Side-chain replacements in a nanobody directed at a Pyrobaculum ArnR1-like protein

The site on the ArnR1-like winged helix-turn-helix domain-containing protein from Pyrobaculum posed a problem of mixed chemistry. Its largely helical surface combined aliphatic and aromatic side chains with acidic and basic ones, and a binder had to accommodate them all. Replacements in a 126-residue nanobody were examined one at a time, each made on the running best. All structures and effects on binding described here came from computation, not from experiment.

Target sequence: MKGSKSDLYIIYRLLKILKEKGPLSKTKLALYAYLNYQRAVKYLHYLQEACLVQIDKEVKITRRGLETLEKIEEVLRDLGLGS

Starting nanobody sequence: QVQLVESGGGLVQPGGSLRLSCAASGFSRVYLLFARMGWFRQAPGQGLEAVAAILVISGATYYADSVKGRFTISRDNSKNTLYLQMNSLRAEDTAVYYCAAGSWLFSRSLDDMDYWGQGTLVTVSS

The two are predicted to dock like this:
Amino acid sequence: MKGSKSDLYIIYRLLKILKEKGPLSKTKLALYAYLNYQRAVKYLHYLQEACLVQIDKEVKITRRGLETLEKIEEVLRDLGLGS
Amino acid sequence: QVQLVESGGGLVQPGGSLRLSCAASGFSRVYLLFARMGWFRQAPGQGLEAVAAILVISGATYYADSVKGRFTISRDNSKNTLYLQMNSLRAEDTAVYYCAAGSWLFSRSLDDMDYWGQGTLVTVSS
């Protein structure tokens, strides 16, 4: 159950929100992503380990995070039913 | 379905170089976004040792202290192939080398891998 389509969508939303809104607290980010706090923090831990976000007082998307978001968008487009 | 196939092992003199390849096939594009790929080795009578690893999406790398500066892990996205360039080889590098792949998401350790290759033998001898 590691790395499912639902995990991909959650990661997409987290990175997309950070790209669009800039740095956010963990609490605000979880709220915007429709995740409870504990679940959001779990994903953020792995995103930080993968170097996709930086976490200090706020969560900030990194350059690698932005590049990864583009790759995720390509995969979602290819997997979706597309318009 | 998923396959990892190593090649490039052989007999080499101390101080020599060798390049291992791992052809990966059958992975979904979603899996590759979460993939951590790596090289592990097992010398006779020893346990598995993680040699080097790379996160596919970010390019972040890991090297065992014993190989740092001598070995380089890399990946060719277009061919879906993982490489291990081994320079300045020593007798202690003699082992069967395995390619492996797993998810970095929710992984507990480097050796928490889903798929393993069959192994390729590297012998460093005078």

Residues were numbered sequentially along each chain, not by an antibody scheme.

The first design carried S103E in CDR3, where the serine lay against target K2. The binder with S103E was predicted to match the starting design, which remained the running best. The glutamate kept the K2 contact and formed a hydrogen bond to the backbone of target G3, while binder S58 settled against target A50, L52 and R64. These added contacts brought no evident advantage.

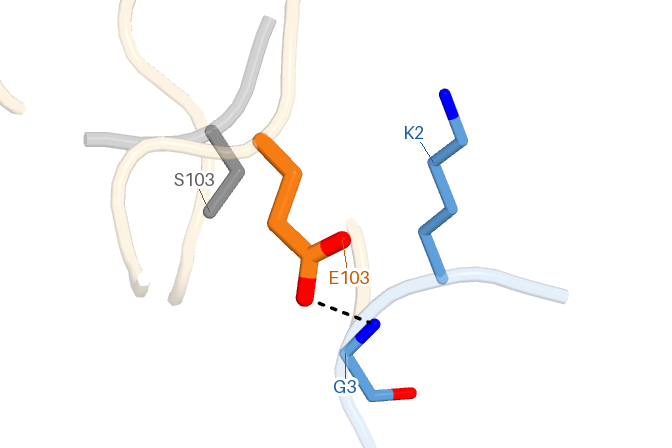
S103E beside target K2 and G3, with the old side chain in gray, the new one in orange and target residues in blue. The close-ups each come from a single predicted structure, whose polar contacts are dashed; the text goes by what most predictions agree on, which may be fewer bonds.

The next replacement, A60V in CDR2, enlarged an alanine that only grazed target R64. Under A60V, predicted binding was better, and this design became the running best. The valine rested against target C51 and R64, suggesting that its two extra methyl groups filled space the alanine had left open.

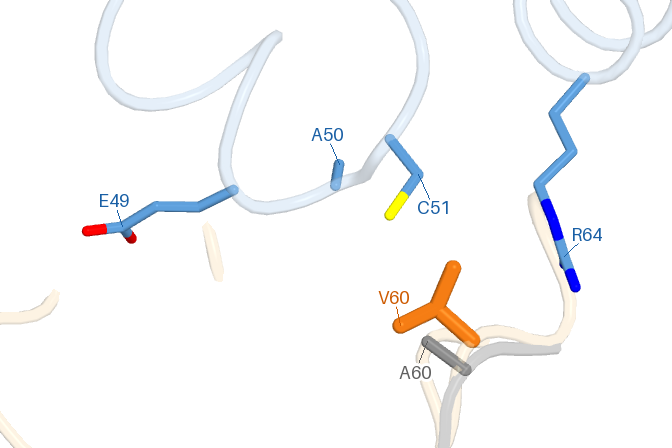
A60V with target E49, A50, C51 and R64.

In CDR3, F106K exchanged a ring that lay against target K42, Y43 and Y46 for a flexible, charged chain. The computed effect on binding was favorable, and F106K was carried forward with A60V. The lysine made only marginal contact with target Y46, and binder S103 left target K2. However, binder L105 gained a backbone hydrogen bond to Y46, and binder R29 reached target V75. The benefit may therefore have come from a reseating of the loops more than from the lysine itself.

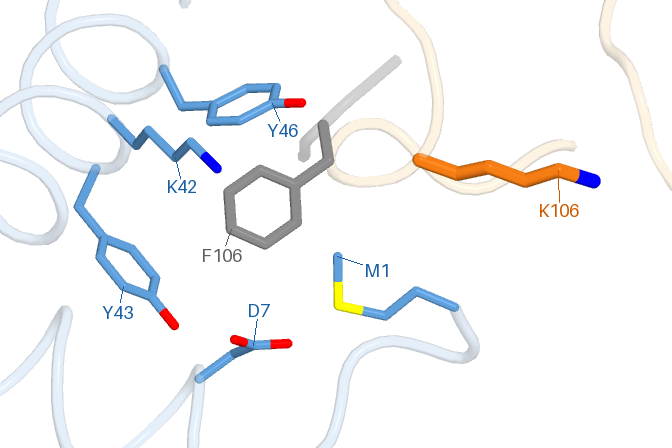
F106K with target M1, D7, K42, Y43 and Y46.

V30S placed a small polar residue in CDR1, where the valine contacted target S4. The binder with V30S was predicted to underperform the running best, so valine was retained. The serine scarcely reached S4, and the loss of nonpolar contact was the likely cost.

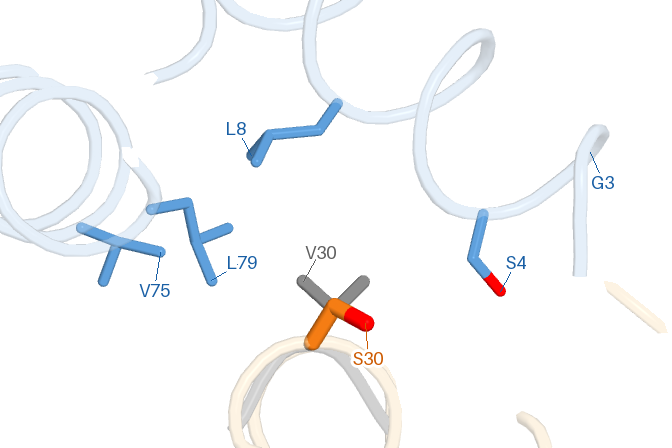
V30S with target G3, S4, L8, V75 and L79.

S58D altered a CDR2 serine that, in the running best, sat against target A50, L52 and R64. It also made a hydrogen bond to the A50 backbone and a backbone hydrogen bond to R64. Under S58D, modelled binding was far worse, and the design was set aside. No reliable bound arrangement emerged. A carboxylate would probably have been costly to bury here, and it could not donate a hydrogen bond as the hydroxyl could.

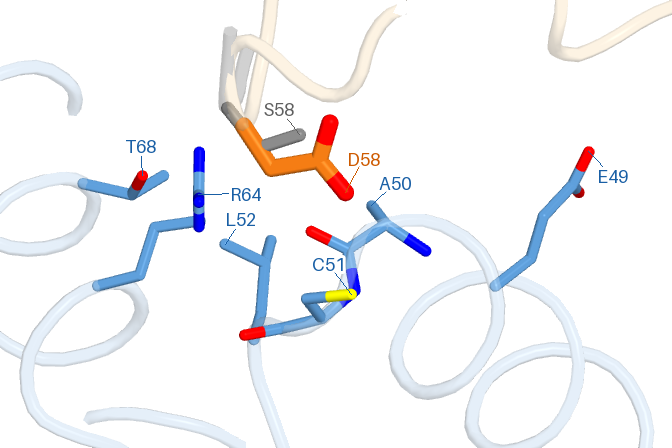
S58D laid onto the running best's pose, with target E49, A50, C51, L52, R64 and T68.

S58R put a long, positive side chain in place of the same serine, among target A50, L52 and R64. Its predicted effect on binding was strongly unfavorable, and serine stayed. Again the binder could not be placed with confidence. Since both charges fared badly, the position seemed to require a small, neutral group.

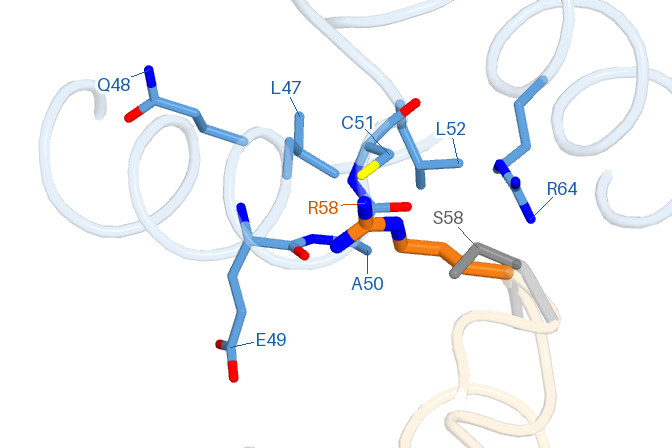
S58R laid onto the running best's pose, with target L47, Q48, E49, A50, C51, L52 and R64.

V60L lengthened the CDR2 valine, which by then touched target A50, C51 and R64. The binder with V60L roughly equalled the running best in predicted binding, and valine was kept. The leucine held A50 and C51 but not R64. Either aliphatic residue apparently covered this patch adequately, with nothing gained from the extra carbon.

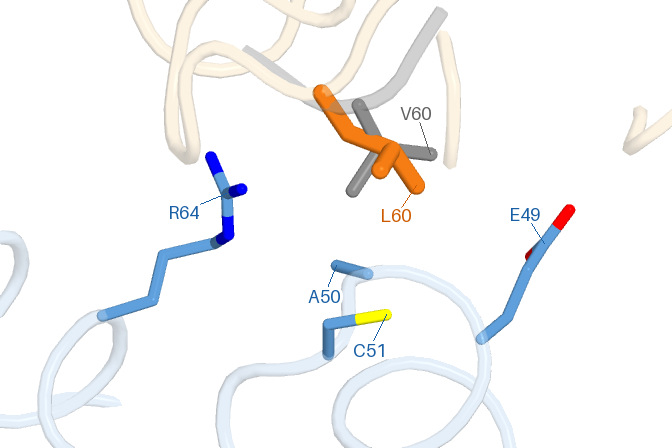
V60L with target E49, A50, C51 and R64.

In CDR1, F34L replaced an aromatic ring that rested on target L8 and I11. Under F34L, computed binding was far better, and the design became the running best. The leucine contacted target S4 and L8. Alongside it, binder V30 gained contacts with target K5 and L8, and binder L33 with L8. The smaller side chain plausibly let the whole loop fit more closely against this helix while keeping the contact hydrophobic.

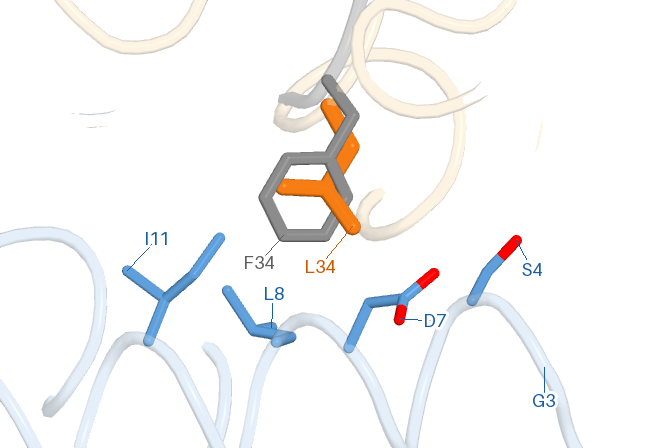
F34L with target G3, S4, D7, L8 and I11.

R29T shortened a CDR1 arginine that lay against target V75 and formed a salt bridge with target D78. The predicted effect on binding was essentially null, and arginine remained. The threonine preserved the V75 contact without the salt bridge. That ion pair may have contributed little overall, as is common where water competes for both charges.

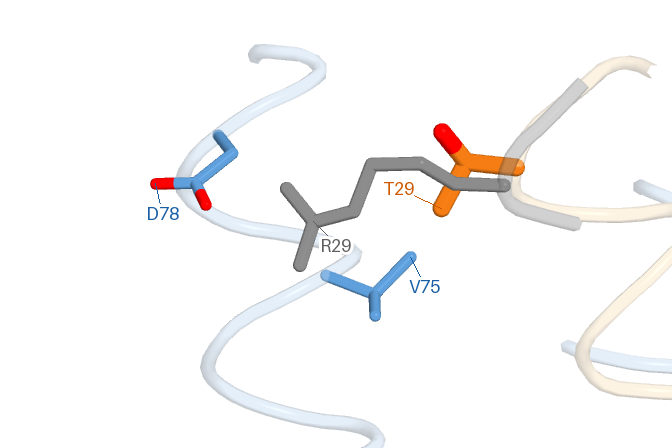
R29T with target V75 and D78.

S103N returned to the CDR3 serine, which at this stage had no persistent contact with the target. The binder with S103N was expected to match the running best and was not adopted. The asparagine found no lasting partner either. Together with S103E, this suggested a peripheral position that tolerated different polar residues.

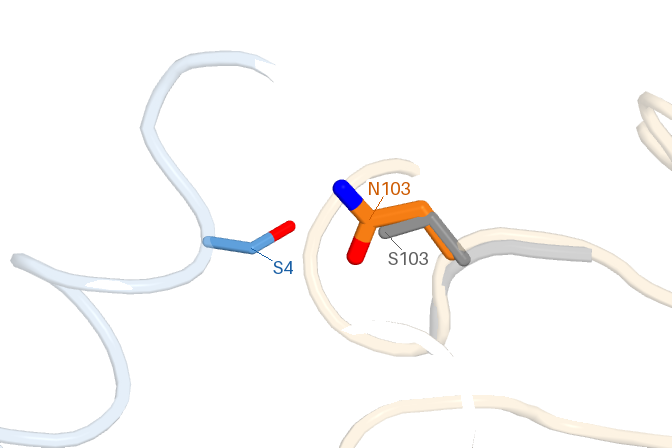
S103N with target S4.

I57H introduced an imidazole ring in CDR2, where the isoleucine contacted target L52 and T68 and made a backbone hydrogen bond to T68. Under I57H, predicted binding was much worse, and isoleucine was retained. The modelled complex was too uncertain for contacts to be assigned. A flat, polar ring was presumably a poor substitute for a branched hydrocarbon against this surface.

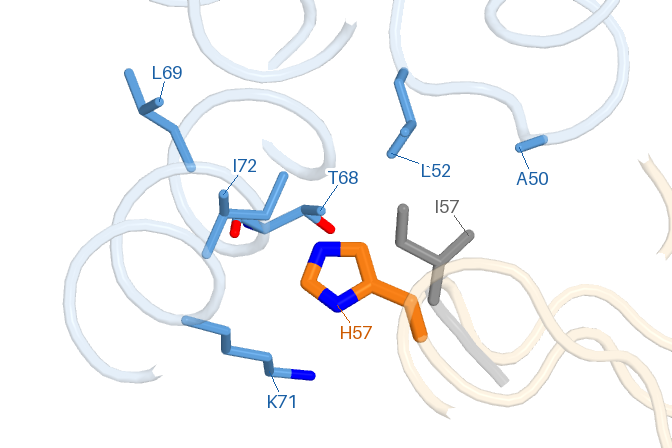
I57H laid onto the running best's pose, with target A50, L52, T68, L69, K71 and I72.

L55Y enlarged a CDR2 leucine that lay across target E49 and A50. Its computed effect on binding was unfavorable, leaving the running best unchanged. The tyrosine kept both contacts and hydrogen-bonded to E49, while binder Y62 bonded to the E49 backbone and binder W104 reached target I11 and L47. In exchange, E49 lost its salt bridge with binder R36 and its hydrogen bond with W104, and binder V60 parted from A50. The bulky ring appeared to disturb interactions worth more than those it added.

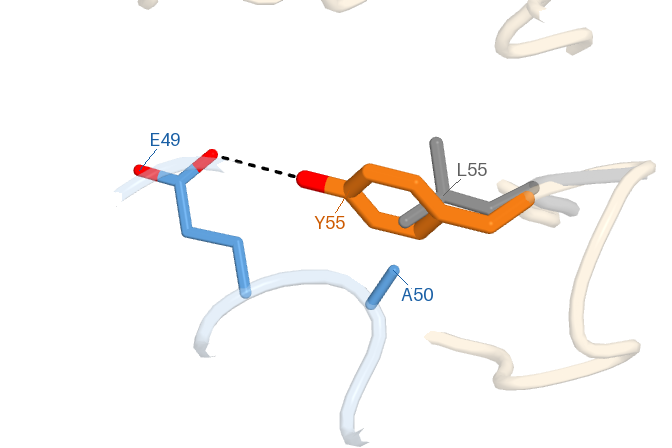
L55Y with target E49 and A50.

R36Y replaced the CDR1 arginine that formed the salt bridge with target E49. The binder with R36Y fell short of the running best in predicted binding and was dropped. The tyrosine hydrogen-bonded to E49, but binder L55 lost its contact with that glutamate. New interactions of binder W104 with target I11 and of binder K106 with target D7 did not compensate. E49 thus seemed better served by a positive partner than by a neutral donor.

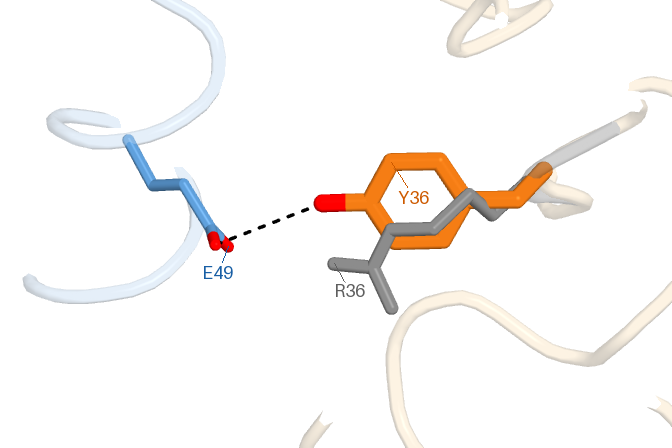
R36Y with target E49.

I57Q put a flexible amide in place of the isoleucine beside target L52 and T68. Under I57Q, modelled binding was far worse, and the replacement was not kept. The glutamine lay against target K71 instead. Binder R36 and L55 lost their interactions with target E49, and binder S58 lost its hydrogen bond to target A50. Binder L33 and L34 picked up target I72 and D7, respectively, but binder R29 came near the like charge of K71. Taken with I57H, this implied that the hydrophobic isoleucine helped to position much of the interface.

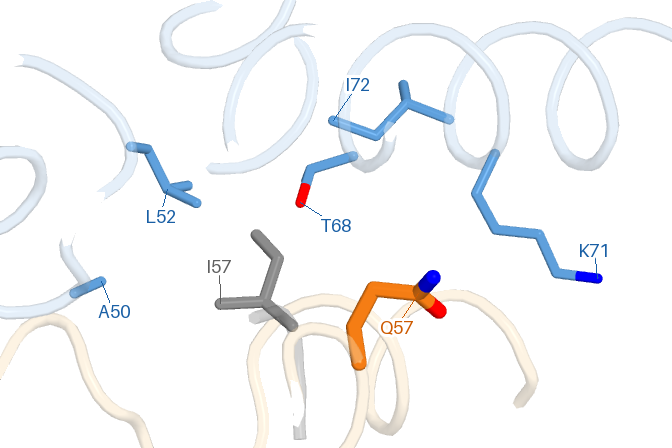
I57Q with target A50, L52, T68, K71 and I72.

L34K introduced a charge at the CDR1 leucine that touched target S4 and L8. The predicted effect on binding was strongly unfavorable, and leucine stayed. No trustworthy complex was obtained. Both phenylalanine and leucine had rested on L8, so the likely difficulty was forcing an ammonium group against a nonpolar patch.

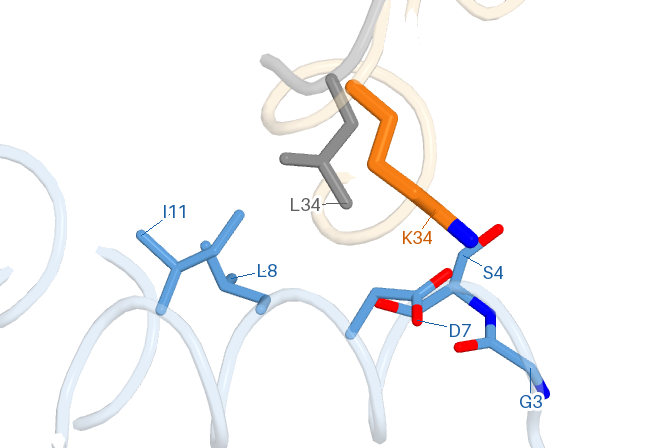
L34K laid onto the running best's pose, with target G3, S4, D7, L8 and I11.

L55S cut back the CDR2 leucine that covered target E49 and A50. The binder with L55S was predicted to underperform the running best by a wide margin and was discarded. The serine made no lasting contact with the target. Binder W104 traded its hydrogen bond to E49 for contacts with target I11 and L47, and binder R108 formed a salt bridge with E49. Given the result for tyrosine, the position appeared to need a medium-sized nonpolar side chain.

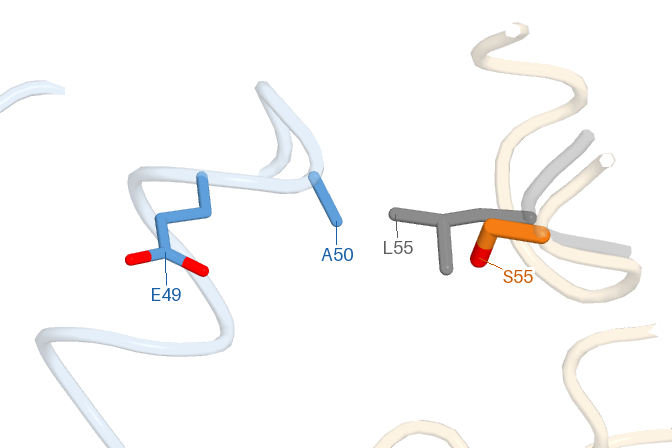
L55S with target E49 and A50.

The best design overall combined A60V, F106K and F34L. Its predicted binding was far better than that of the start, and its interface was modelled with confidence.

Final nanobody sequence: QVQLVESGGGLVQPGGSLRLSCAASGFSRVYLLLARMGWFRQAPGQGLEAVAAILVISGVTYYADSVKGRFTISRDNSKNTLYLQMNSLRAEDTAVYYCAAGSWLKSRSLDDMDYWGQGTLVTVSS

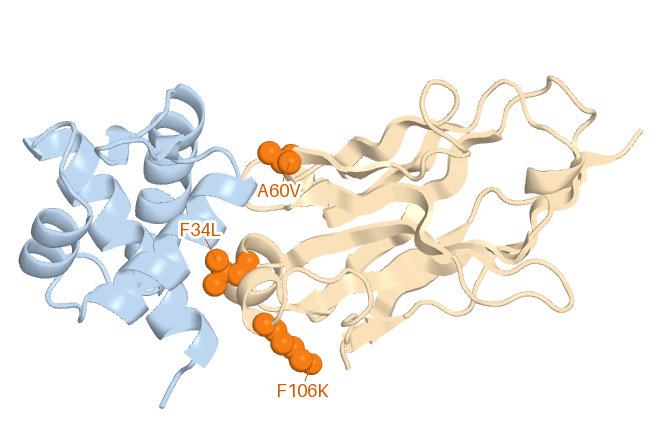
The whole final complex, with the target in pale blue, the binder in pale orange and side chains that differ from the start as orange spheres.

The predictions favored moderately sized aliphatic side chains in two regions of the binder. In CDR1, V30, L33 and L34 gathered around target L8, with leucine much preferred to phenylalanine or lysine at position 34. In CDR2, L55 covered target E49 and A50, I57 met target L52 and T68, and valine or leucine at position 60 reached target A50 and C51. Two polar binder residues were also favored: the small, neutral S58, bonded to the backbone of target A50, and the positive R36, paired with target E49. Binder W104, L105 and R108 lay against target Y46, but they were never replaced, so their requirements remained untested.

Elsewhere on the binder, the predictions preferred lysine to phenylalanine at position 106 and were indifferent to the replacements tried at 29 and 103. They argued against charge at 34 or 58, against polar substitutes at 30, 55 or 57, and against tyrosine at 36 or 55, even where it supplied a new hydrogen bond.